The target was a bacterial dTDP-4-dehydrorhamnose 3,5-epimerase, an enzyme of rhamnose biosynthesis. Its site consisted mostly of beta strands and adjoining loops, approached by an 86-residue minibinder. All structures and binding effects described here were computed, and none was measured.

Target sequence: MSEIKIIEGGIFTDSRGRISHVNDLDMSEVARFYAIYHSDTSVVRAWHAHQKEKKWFYVLKGAFTSAFVKIDNWEQPSLDLKPEVFHLSAETSRVVCVPEGYANGFKAEEPDSILLVFSNKILSEAVNDSWRYDSHLWMNWNSI

Starting binder: SKKDEEIYKILKEMSDEVKEVLKKYSNENAKIKQVVKIYIRKAEKLKEIDPKFVLTLQVQQHKGKVLIVVEFIDEDGNTFRWIFRS

Computed backbone of the complex, before any changes:
């Protein structure tokens, strides 16, 4: 059974500054990454789903409400699917590992938020594995 | 509008600076480092003009080659995209 995993890290502080780390993260599958800068909190990015792409999510700056939905029927997903919701912050260093078969969605909780995303697929493999569903299909983003 | 012209100028500067980095540096990791610096600086400049945008930097390194994709989404949802290859 594939399920979402949280990989806990830490923040080390000394006279030189702070290091945010996730030392238990296995990076061997990672083929690419991207950074997403949200200047304010009004933009919702949902739902982007992947049948074969695995992703890791990490908040570098600020905070995001993140949500993930396991897709049951790719052509006509059930209307009553329940998202798993995580509030992710740069003040708590951790990675959310999302297996293949999930849709993801994000909304910044703070201005100037940066989300790092790691993927196990190179872009040419990923472009044919992109499924999109209406952002309000499973979650009311305006109430959060 | 004047606001749109200012945004376009910053995005053009970003594109030109990324192209120069890809020409100037021979080491692929050095290219990535400089591109990330450009991304951060341009996001800060854009914030001063338009507080509502999304700026995405995608980096792939595969078989010793670097692919950079930059995407800007304005407050109306209009999307502008650039692709750079090493």
């Amino acid at each position: 059974m594939s399920e979402i995993k949280i990989i806990e890290g830490g923040i080390f502080t000394d006279s030189r500054g702070r290091i945010s780390h996730v030392n238990d993260l296995d990076m061997s599958e990672v083929a690419r990454f991207y950074a997403i800068y949200h200047s304010d909190t009004s933009v919702v990015r949902a739902w982007h789903a992947h049948q074969k792409e695995k992703k890791w999510f990490y908040v570098l700056k600020g905070a995001f409400t993140s949500a993930f939905v396991k897709i049951d029927n790719w052509e006509q997903p059930s209307l009553d699917l329940k998202p798993e919701v995580f509030h992710l912050s740069a003040e708590t260093s951790r990675v959310v590992c999302v297996p293949e078969g999930y849709a993801n969605g994000f909304k910044a909780e703070e201005p100037d938020s940066i989300l790092l995303v790691f993927s196990n697929k190179i872009l040419s493999e990923a472009v044919n594995d992109s499924w999109r569903y209406d952002s309000h299909l499973w979650m009311n983003w305006n109430s959060i | 509008s004047k606001k749109d012209e200012e945004i376009y100028k910053i995005l053009k500067e970003m594109s030109d600076e990324v192209k120069e980095v890809l020409k100037k540096y021979s080491n692929e990791n050095a290219k990535i480092k400089q591109v990330v610096k450009i991304y951060i600086r341009k996001a800060e400049k854009l914030k001063e003009i338009d507080p509502k945008f999304v700026l995405t930097l995608q980096v792939q390194q595969h078989k010793g080659k670097v692919l950079i994709v930059v995407e800007f989404i304005d407050e109306d949802g209009n999307t502008f995209r650039w692709i750079f290859r090493s």

At the start, the binder's first strand paired with the target's backbone from F33 to S39, with the binder's second helix alongside. Each design edited the working design, meaning the best so far. Residues belong to the binder unless marked as the target's.

The first design combined N to E at position 29, L to V at position 57 and Q to L at position 58. Helical N29 had no steady contact. On the strand, L57 paired with target A35, while Q58 hydrogen-bonded to target R32 and lay against target Y34. Predicted binding was essentially unchanged, and the starting binder stayed. V57 kept the backbone pairing, and L58 gave up its hydrogen bond but reached target L123, possibly an even trade.

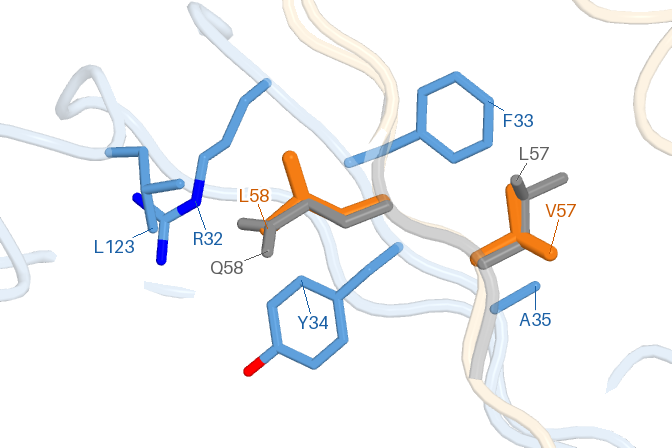
Q to L at position 58 and L to V at position 57 beside target R32, Y34 and A35, with old side chains gray, new ones orange and target residues blue. Only one of the repeated predictions is pictured each time, with dashes for its possible hydrogen bonds; the discussion ignores those that don't recur across predictions.

Next came F to K at position 53, on the first strand, where the ring had rested on target Y37 and S39 and the backbone bonded to that serine. The design underperformed badly in silico. The model could not place it with confidence, perhaps because a flexible, charged lysine replaced the aromatic packing poorly in this setting.

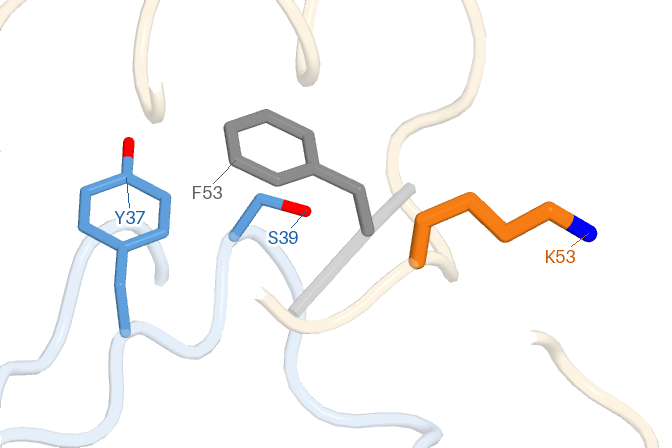
F to K at position 53, with target Y37 and S39.

The third design joined N to E at position 29, F to K at position 53 and T to I at position 56. Besides the contacts of F53, this involved strand residue T56, which touched target Y34. It was far less likely to bind, by the model. No reliable pose emerged, a result the lysine had already produced alone.

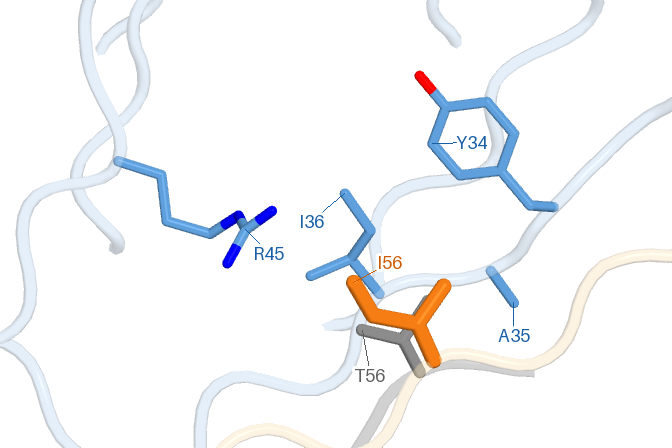
T to I at position 56, with target Y34, I36 and R45.

Another design paired K to F at position 52 with L to V at position 57. Loop residue K52 had touched target D40 and bonded through its backbone to target S39, while L57 paired with target A35. Predicted binding was reduced. The pose was uncertain, and the edits could not be separated, though losing a positive charge beside an aspartate may have mattered.

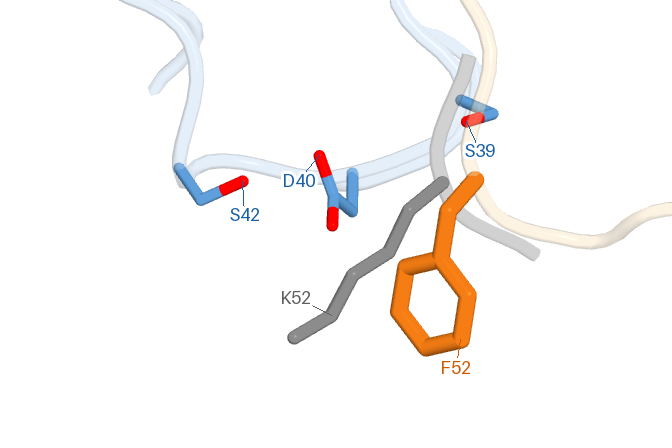
K to F at position 52, with target S39, D40 and S42.

Three helix edits followed: N to E at position 29, A to E at position 30 and K to N at position 33. None of the old residues touched the target consistently. The design performed about equally in silico and was not kept. The replacements also stayed clear, as might be expected of exposed polar residues.

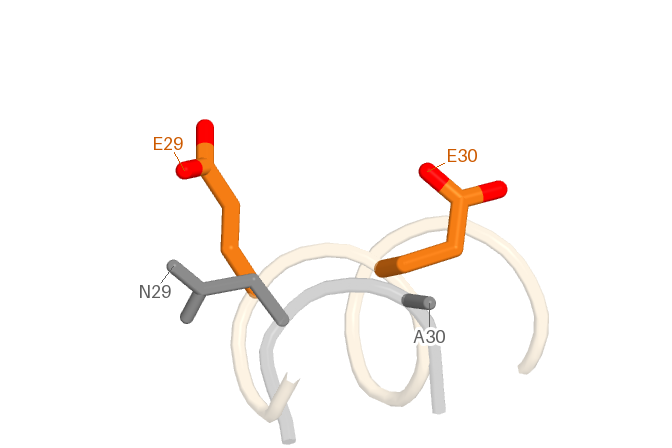
N to E at position 29 and A to E at position 30, with no target residue near enough to draw.

The sixth design took E to L at position 28, K to N at position 33 and F to K at position 53. Of the old residues, only F53 had steady contacts, with target Y37 and S39. Predicted binding fell sharply. Again there was no dependable pose, so little could be learned about the helix edits.

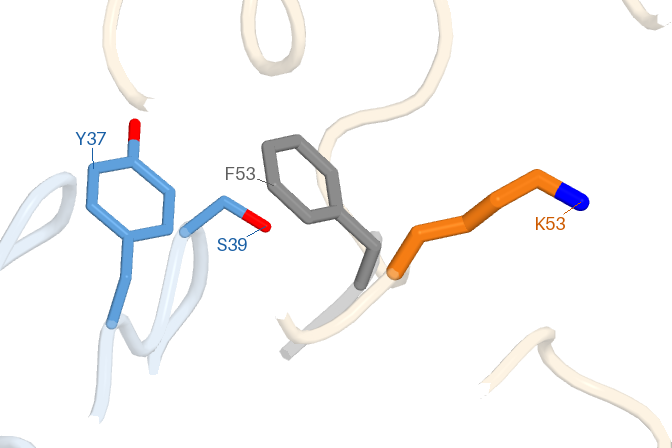
F to K at position 53, beside target Y37 and S39.

V to I at position 36 was then combined with F to K at position 53. Helical V36 had made no lasting contact, whereas F53 lay on target Y37 and S39. This design far outperformed the start in silico and became the working design. The binder shifted: I36 packed against target F33 and F118, V35 and Y39 also met target F33, and K53 had no steady partner. Since the lysine alone had fared poorly, isoleucine made the difference in that background, probably by extending the helix's hydrophobic face toward the aromatic rings.

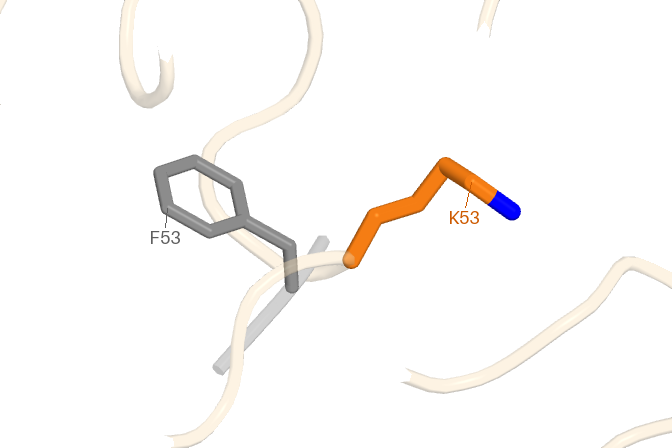
F to K at position 53, with the old binder laid onto the new pose and no target residue near enough to draw.

On this base came A to E at position 30, a helix site without steady contacts. Predicted binding was improved, and the edit was carried forward. The glutamate found no partner either, so contacts did not explain the gain.

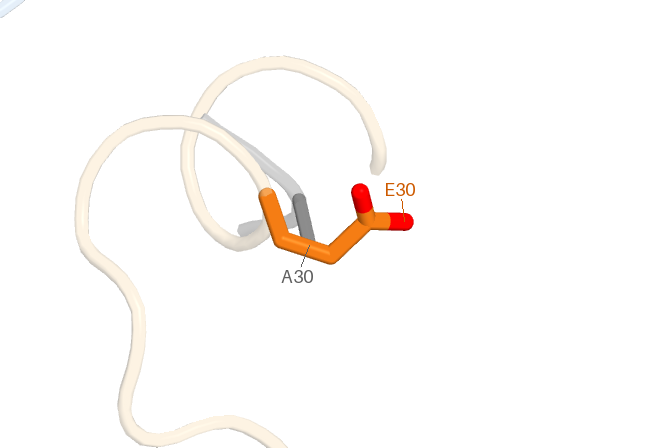
A to E at position 30, with no target residue within drawing range.

The ninth design made T to I at position 56, where the threonine now lay clear of the target. The model judged it much less likely to bind. It had no trustworthy pose, suggesting that this strand position suited a small polar side chain better than a larger hydrophobic one.

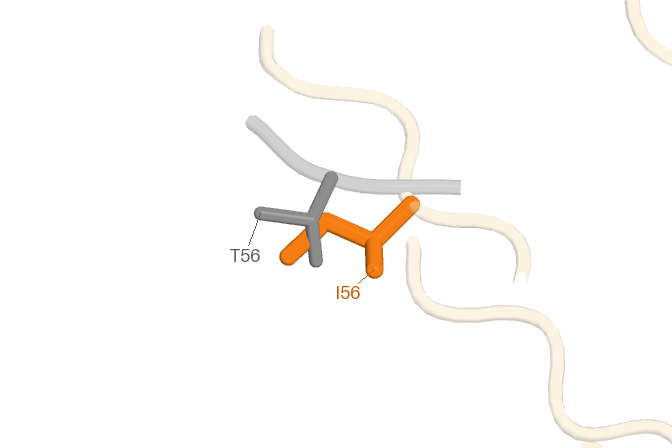
T to I at position 56, with the variant laid onto the earlier pose and no target residue near enough to draw.

K to N at position 33 was next paired with T to I at position 56. K33 had come to touch target V22, while T56 had no steady contact. Predicted binding was greatly reduced. In a shifted pose, N33 lost contact and I56 packed on target Y34 and I36, but the helix lost packing on target F33 and F118. The new strand contacts apparently could not make up for that loss.

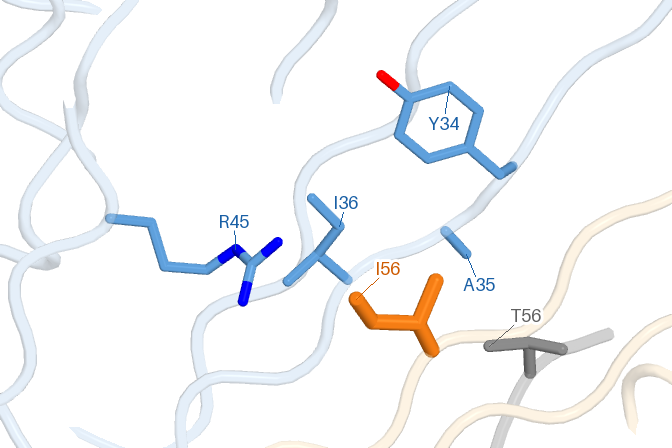
T to I at position 56, beside target Y34, I36 and R45.

Then came V to E at position 54, a strand residue not steadily touching the target in this pose. The design underperformed by a wide margin in silico. With no credible pose the cause was unclear, though glutamate adds charge and favors strands less than valine does.

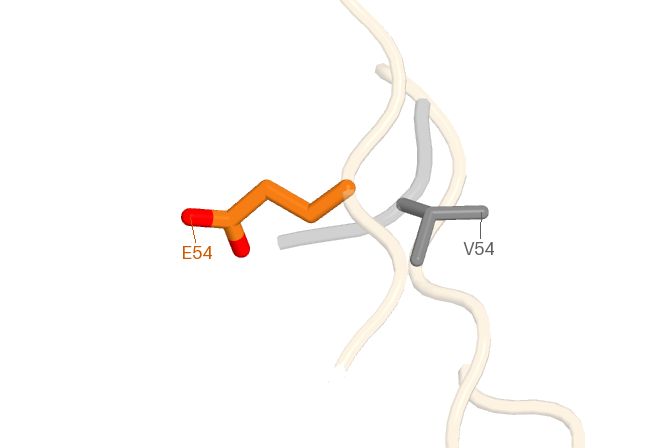
V to E at position 54, with the variant laid onto the earlier pose and no target residue near enough to draw.

The twelfth design combined N to E at position 29, A to I at position 43 and K to F at position 52. N29 had grazed target L25 and M27, helical A43 touched target Y37, and K52 had no regular partner. It was far more likely to bind, by the model, and became the working design. The pose moved again. E29 only brushed target H21, but I43 and F52 both packed on target Y37, and the F52 backbone bonded to target S39. Meanwhile, I36 left target F33 and F118 and met target L60. Fuller hydrophobic cover of the tyrosine plausibly helped, though no edit was isolated and F52 had appeared earlier in a losing design.

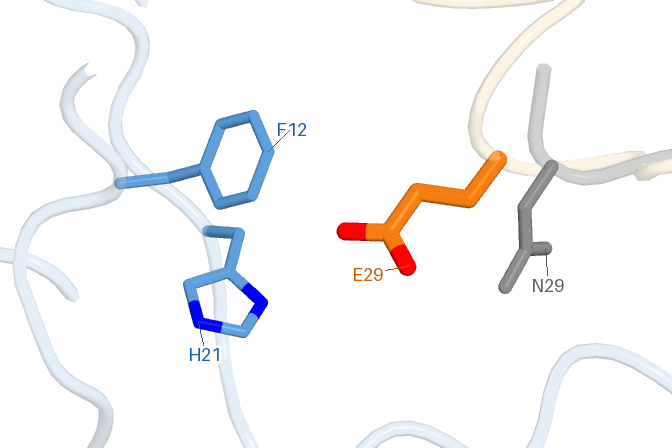
N to E at position 29 near target F12 and H21, with the old binder laid onto the new pose.

K to F at position 53 then restored the original residue. By now, K53 bonded through its backbone to target S39, formed a salt bridge with target D40, hydrogen-bonded to target S42 and touched target V43. Predicted binding was reduced. Phenylalanine kept the backbone bonds and regained target Y37, but lost the other partners, and some helix packing disappeared. With I43 and F52 already covering the tyrosine, a charged residue probably had more to offer here.

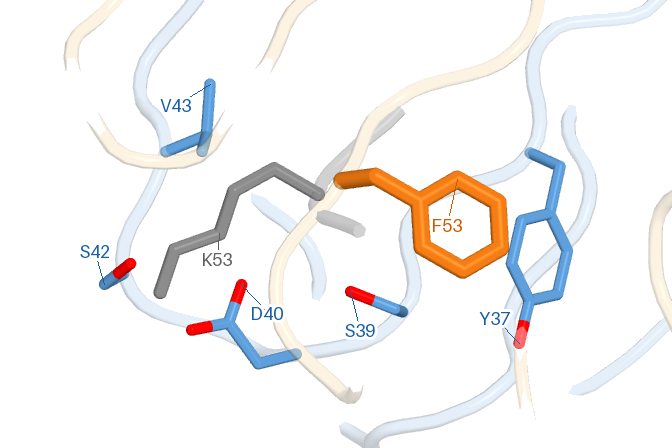
K to F at position 53, with target Y37, S39, D40 and S42.

The next design made I to V at position 40, where the helix only skimmed target I114. It badly underperformed the working design in silico. Valine lost that contact, V35 left target F33, and I36 left target L60 and L116. The extra carbon of isoleucine may have helped seat the whole helix.

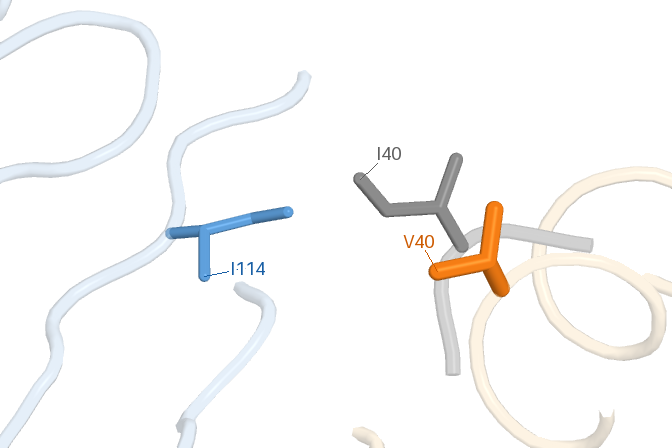
I to V at position 40, with target I114.

I to L at position 43 came together with Q to Y at position 60. I43 had packed on target Y37, while strand residue Q60 touched target R32 and I122 and hydrogen-bonded to the backbone of target L123. Predicted binding dropped steeply. L43 added target I114 and Y60 packed on target I122 and L123, but the glutamine's hydrogen bond vanished, as did one from Y39 to target A35. Either edit might have disturbed the fit.

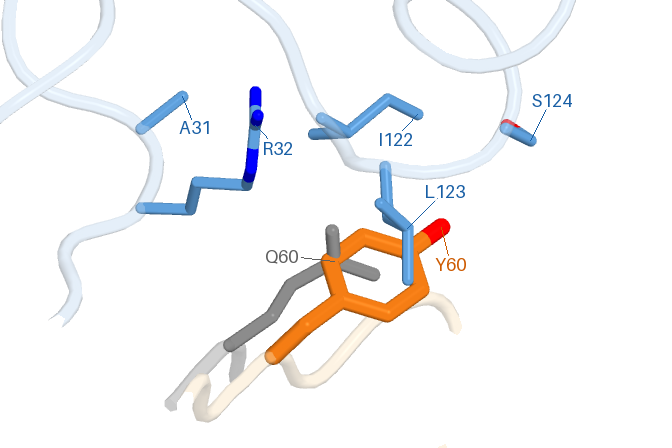
Q to Y at position 60, with target R32, I122 and L123.

L to Y at position 57 altered a residue whose backbone paired with target A35. The model rated this design far less likely to bind. The binder shifted, Y57 merely grazed target F33, Y34 and A35, and Y39 lost target Y37 and I114. Since the smaller valine had once preserved the pairing, the ring was probably too bulky.

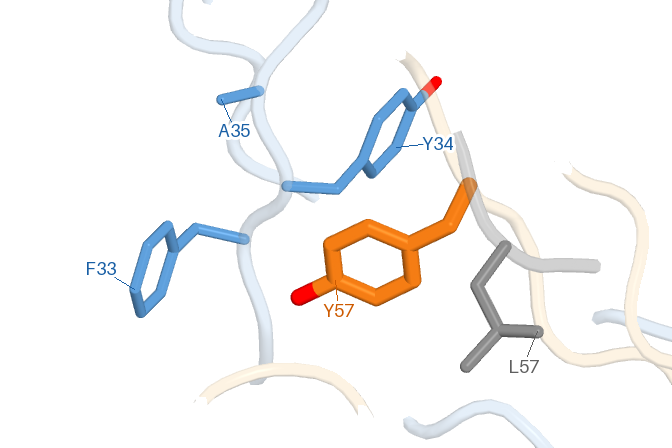
L to Y at position 57 near target F33, Y34 and A35, with the old binder laid onto the new pose.

The best design overall was the twelfth, which far outperformed the start in silico and had a confidently modelled interface. It carried E29, E30, I36, I43, F52 and K53.

Final binder: SKKDEEIYKILKEMSDEVKEVLKKYSNEEEKIKQVIKIYIRKIEKLKEIDPFKVLTLQVQQHKGKVLIVVEFIDEDGNTFRWIFRS

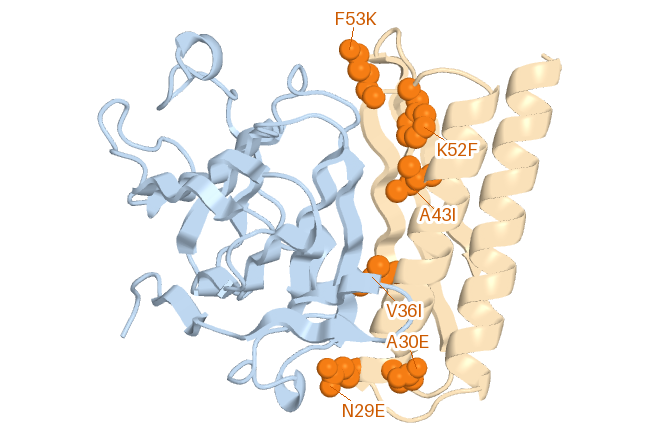
The final complex, with the target pale blue, the binder pale orange and side chains that differ from the start as orange spheres.

For this target, the predictions favored a strand whose backbone at positions 53, 55, 57 and 59 paired with target S39, Y37, A35 and F33. Beside it, they favored a hydrophobic helix face: I32 and V35 on target F33, I36 on target L60 and L116, I40 near target I114, and I43 joining loop residue F52 on target Y37. Polar contacts completed the modelled interface, with Y39 and Q60 bonding to the target's backbone and K47 and K53 meeting target D112 and D40. Lysine at position 53 was favored only in designs that also carried I36.

The predictions argued against shortening I40, or placing glutamate at position 54, isoleucine at 56 or tyrosine at 57, and against combining L43 with Y60. They also favored judging each edit in its current setting, because the same side chain could fare very differently once its neighbors and the pose had changed.